Student: The target is the CarD-like/TRCF RNAP-interacting domain-containing protein from an Anaerolineales bacterium.

Target sequence: MIVNYSQGDWIVHAEYGLGQIKKVVEKEISGEAKRYFRIAAANSTFWVPVEQMDGELIRPLSTEDEMADALALFDKSAKEMSTNYKVRQKRIREARRRNTPRAIARLLRDLRAHWRNKRATNVSERRVYQTLKERLAREWAIVAGGRAEAMEARIDRMLNPLMATSGASALDVPVPQPEPHTTGGSRWRVWRGGQTLNR

Starting nanobody: EVQLVESGGGLVQPGGSLRLSCAASGFTFLLYSMSWVRQAPGKGLEWVATINPFGDSKDYVDSVKGRFTISRDNAKKSLYLQMNSLRAEDTAVYYCAKGMSYRRGFKYRGQGTLVTVSS

Tutor: All the structures and binding outcomes here are predicted by a model rather than measured.

Student: Numbering each chain sequentially, what do the swaps N52I, F54Q and D56I in the binder's CDR2 do?

Tutor: They are expected to hurt, so the start remains the parent, the best design so far. Two polar side chains turn hydrophobic and an aromatic ring disappears, but neither design is placed reliably enough for contacts to explain the result.

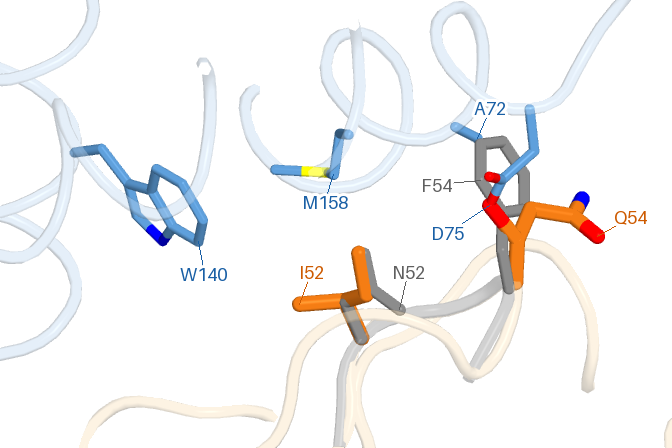
Binder swaps F54Q and N52I with target A72, D75, W140 and M158, showing old side chains in gray, new ones in orange and target residues in blue. In every panel, a dashed line is a polar contact in that particular model; the text goes by what most predictions agree on, which may be fewer bonds.

Student: What about Y32L in CDR1?

Tutor: The modelled interaction gets weaker. Leucine lacks tyrosine's ring and hydroxyl, though without a trustworthy pose the cause stays open.

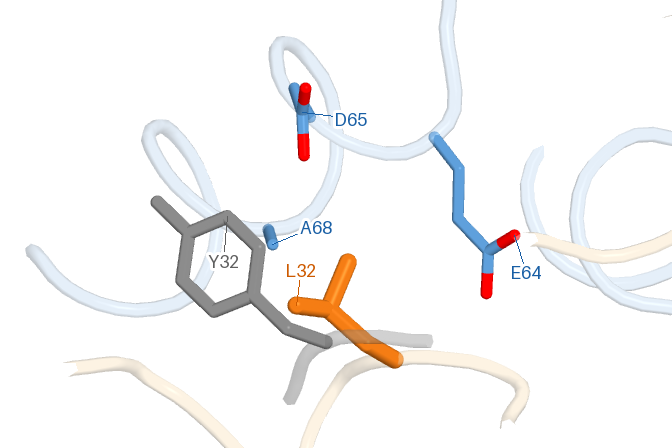
Binder swap Y32L with target E64, D65 and A68.

Student: And next door, S33L?

Tutor: It is expected to reduce affinity. A small hydrogen-bonding side chain becomes bulky and nonpolar, and the binder's placement is still uncertain.

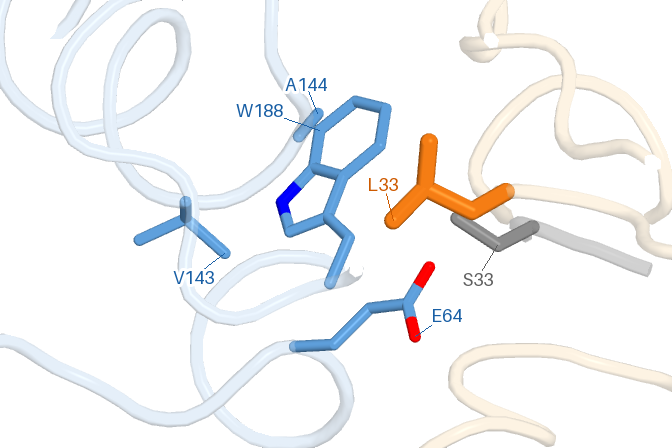
Binder swap S33L with target E64, V143, A144 and W188.

Student: How does L31Y in CDR1 fare?

Tutor: This candidate is less likely to bind, by the model. Tyrosine is larger and more polar than leucine, but no dependable contacts show whether that matters.

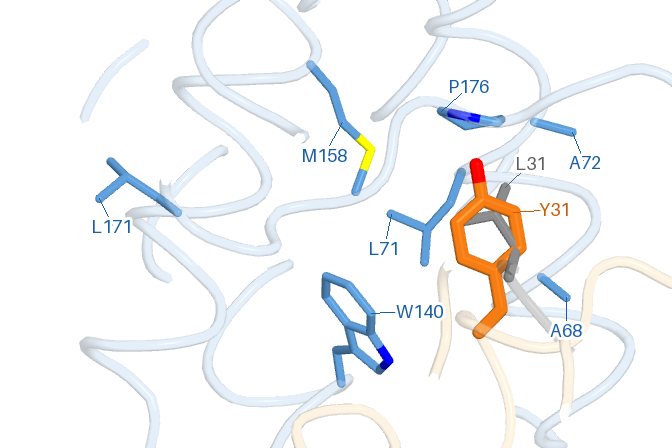
Binder swap L31Y with target A68, L71, W140 and M158.

Student: What does T28N do in that loop?

Tutor: It is expected to help, and this candidate becomes the parent. The binder now has a credible pose, yet its N28 makes no consistent contact with the target, so contacts there don't explain the gain.

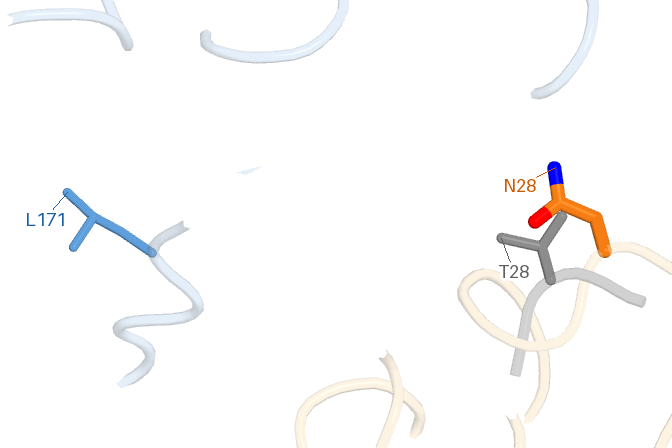
Binder swap T28N with target L171.

Student: What about S33E, S57Y and Y102D, one in each CDR?

Tutor: The modelled interaction gets much weaker. In the parent, S33 hydrogen-bonds to target E64 through both backbone and side chain and rests against target A144, while binder S57 and Y102 only graze the surface. The candidate cannot be placed reliably. A glutamate beside target E64 could be repelled, but the three swaps can't be separated.

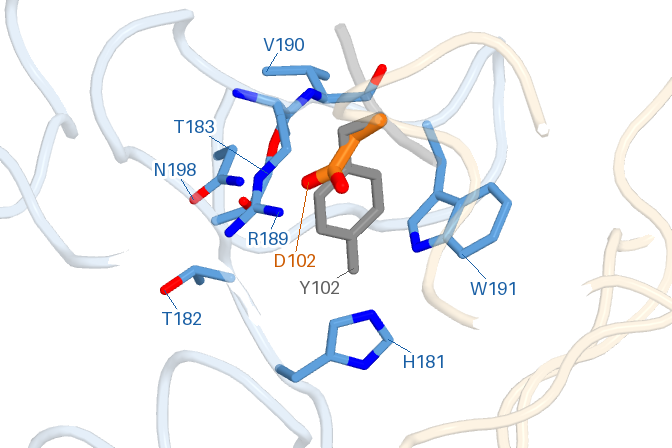
Binder swap Y102D, overlaid on the parent's pose, with target R189, W191 and N198.

Student: And S57M in CDR2, with G99P and R103Y in CDR3?

Tutor: These are expected to hurt badly. In the parent, S57 skims target G145 and G146, G99 brushes target E64, and R103 has no regular partner. The new pose is uncertain. Proline may restrict a backbone that needs glycine's freedom, though such faint contacts settle little.

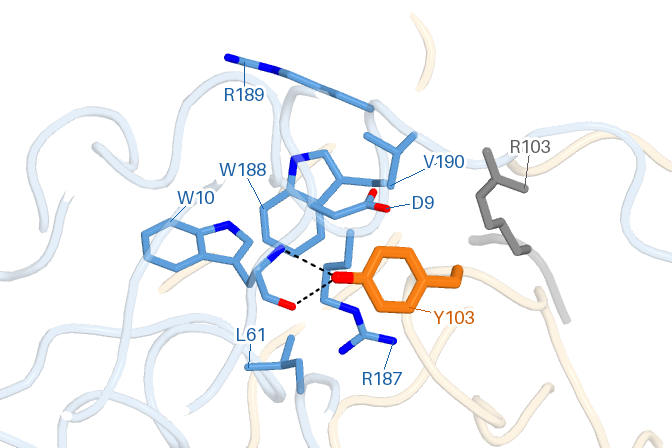
Binder swap R103Y with target D9, W10, L61 and W188.

Student: What happens with Y32L in CDR1 plus M100G and S101G in CDR3?

Tutor: The combination is expected to enhance affinity greatly, and it becomes the parent. Binder L32 still lies against helical target residues E64 and A68, but gives up tyrosine's hydrogen bond to target D65. Binder G100 keeps the backbone hydrogen bond to target E64 while shedding methionine's contact with target V143 and A144. Binder G101 also bonds to E64 through its backbone, where serine only grazed target W191.

The pose moves too. Binder Y102 gains contact with target I142 and a backbone-to-backbone hydrogen bond with V143, and the backbone of binder L31 bonds to target W140. Binder K107 loses its salt bridge to target D65. Perhaps the glycines let CDR3 settle closer. Y32L alone is expected to hurt the starting design, but no single swap can take the credit here.

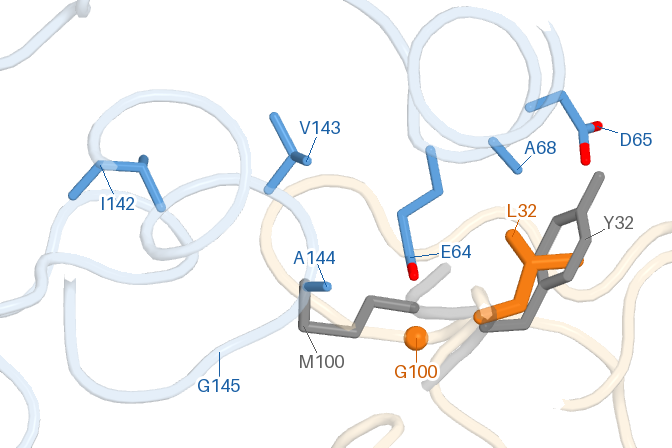
Binder swaps M100G and Y32L with target E64, D65, A68, V143 and A144.

Student: What about G99I, G100N and R104K in CDR3?

Tutor: That candidate is far less likely to bind, by the model. The parent's G99 and G100 sit by target E64, while its R104 has no lasting contact. Larger side chains might crowd the approach to E64, but there is no dependable new pose to confirm it.

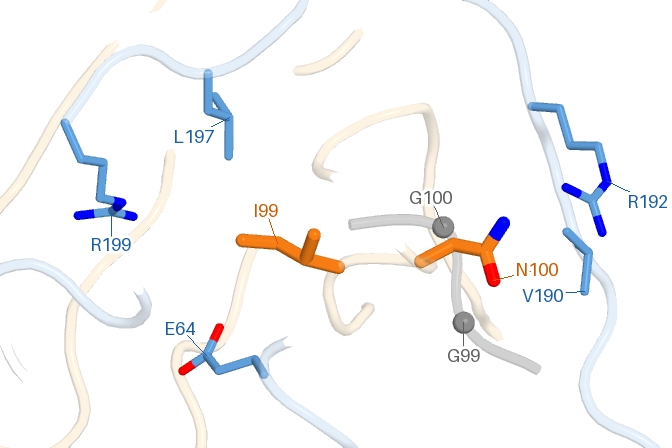
Binder swaps G100N and G99I with target E64, V190 and R192.

Student: How does P53N in CDR2 come out?

Tutor: It is expected to reduce affinity sharply. Proline sits against target A144, whereas asparagine only brushes target W140, A144 and M151. The binder shifts, and its S33 gains a hydrogen bond to A144's backbone, but target W140 loses both its bond to binder L31 and its packing with binder F54. Proline's rigid, nonpolar ring probably helps seat this region.

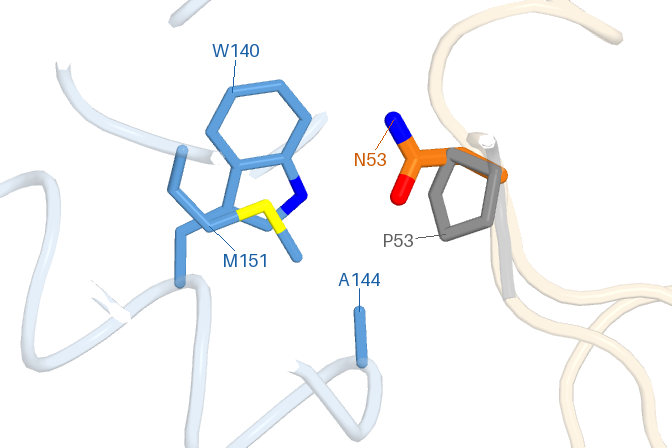
Binder swap P53N with target W140, A144 and M151.

Student: And G101R in CDR3?

Tutor: The modelled interaction gets far weaker. Glycine's backbone bond to target E64 disappears, and arginine finds no stable partner. In the altered pose, binder Y102 leaves target W10 and L61, and binder L31 loses its bond to target W140, although binder S33 again bonds to target A144. This spot may lack room for a long side chain.

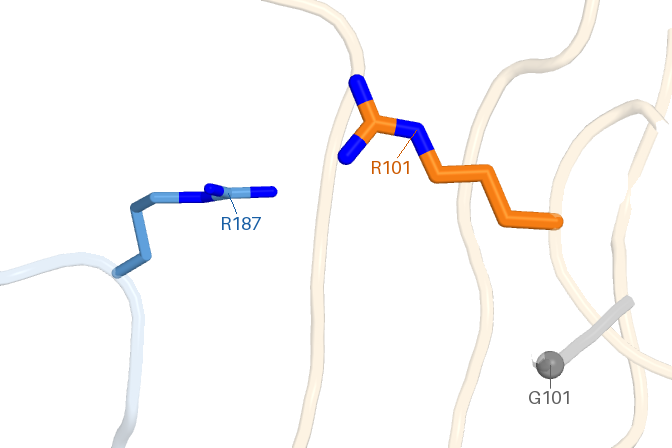
Binder swap G101R with target R187.

Student: What do L31F, P53L and R104Y do together?

Tutor: They are expected to hurt severely. The parent's L31 nestles among target A68, L71, A72, W140 and M158, a hydrophobic patch on helices. Its P53 meets target A144, and its R104 has no steady partner. Bulkier residues at 31 and 53 may spoil that fit, but the candidate's placement is too uncertain to tell.

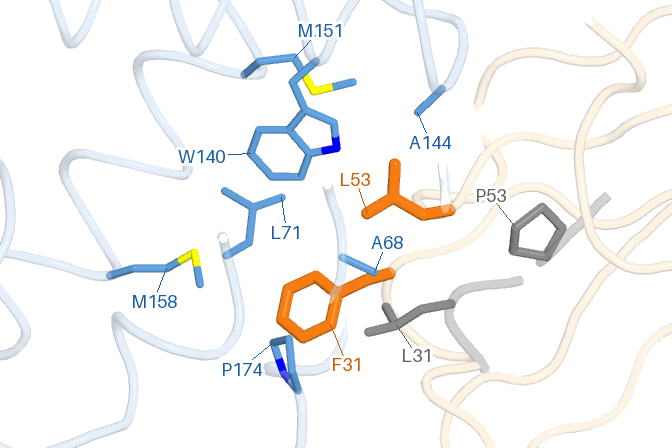
Binder swaps L31F and P53L with target A68, L71, W140, A144 and M158.

Student: What about F54E in CDR2, with G101D and Y102S in CDR3?

Tutor: By the model, binding becomes much less likely. Binder F54 covers target W140, A150, M151 and R154. Glutamate keeps M151 and forms a salt bridge with R154, but loses the rest. Binder D101 and S102 hold no steady contacts, giving up target E64 and the tyrosine's site on target W10, L61, I142 and V143.

As the pose changes, binder L30 and S33 gain hydrogen bonds and binder L31 loses its bond to target W140. The new polar contacts apparently cannot make up for the losses.

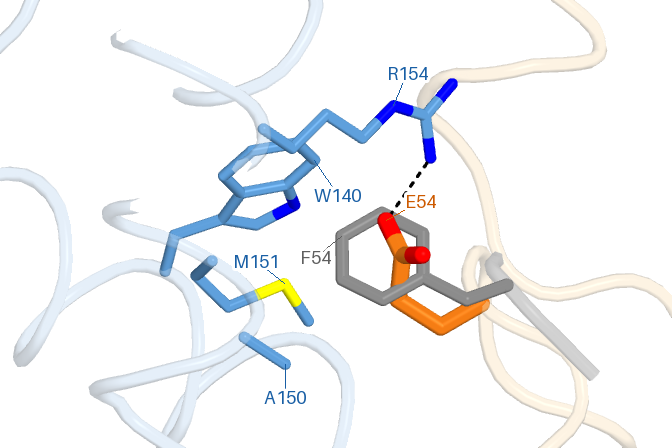
Binder swap F54E with target W140, A150, M151 and R154.

Student: And S57Y alone, in CDR2?

Tutor: Predicted affinity is essentially unchanged, so the parent stays. Tyrosine lies against target loop residues G145 and G146, where serine only skims G146. With the binder repositioned, its R103 gains a salt bridge to target D9 while its L31 loses the bond to target W140. These changes may cancel out.

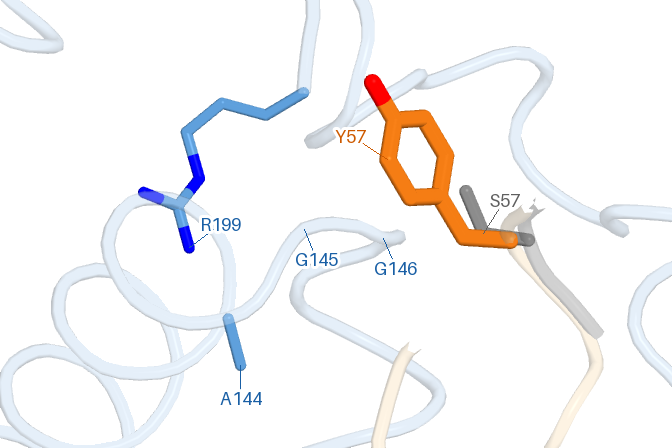
Binder swap S57Y with target A144, G145, G146 and R199.

Student: How does L30D in CDR1 fare?

Tutor: The modelled interaction gets stronger, and the swap is kept. Leucine hardly reaches target R154, whereas negatively charged aspartate forms a salt bridge with it. The pose adjusts, adding salt bridges from binder R103 to target D9 and from binder K107 to target D65. Better charge pairing is a plausible reason for the gain.

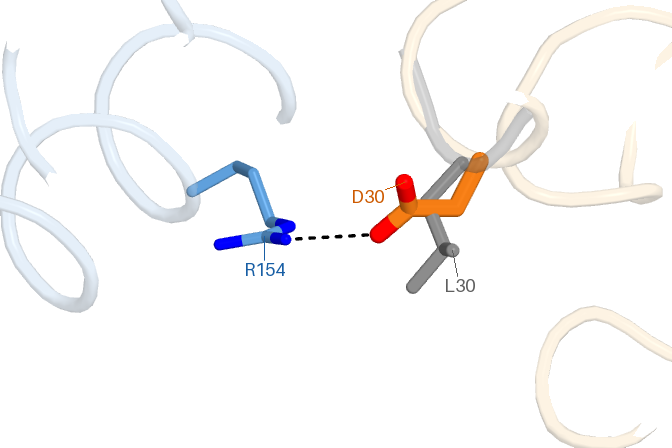
Binder swap L30D with target R154.

Student: Which design comes out best overall?

Tutor: The one carrying T28N, L30D, Y32L, M100G and S101G. Its interface is confidently predicted, and by the model it is far more likely to bind than the start.

Final sequence: EVQLVESGGGLVQPGGSLRLSCAASGFNFDLLSMSWVRQAPGKGLEWVATINPFGDSKDYVDSVKGRFTISRDNAKKSLYLQMNSLRAEDTAVYYCAKGGGYRRGFKYRGQGTLVTVSS

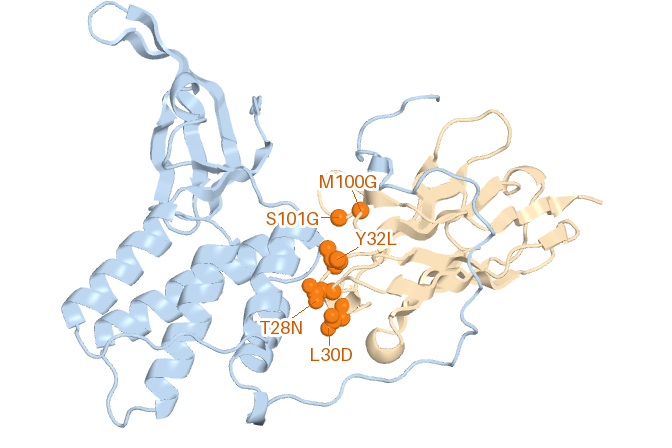
The final complex, with the target pale blue, the binder pale orange and side chains that differ from the start as orange spheres.

Student: So what does this target want from a binder?

Tutor: The predictions favor surrounding target E64 with hydrogen bonds from small binder residues: S33, G100 and G101. They favor hydrophobic cover nearby, with binder L31 and aromatic F54 against target W140, rigid P53 against target A144, and aromatic Y102 over target W10, L61, I142 and V143.

Charges pair up as well: binder D30 with target R154, binder R103 with target D9, and binder K98 and K107 with target D65. Binder F106 and Y108 make backbone hydrogen bonds with the target strand at W191 and R189, while framework residues contact target W188 and W191, though no swap tests these positions. Binder N28 is favored without a clear contact.

The predictions argue against replacing the binder's P53 or putting arginine at 101. Less directly, they disfavor added bulk at 31, 33, 99 and 100, and trading the rings at 54 and 102 for smaller polar side chains.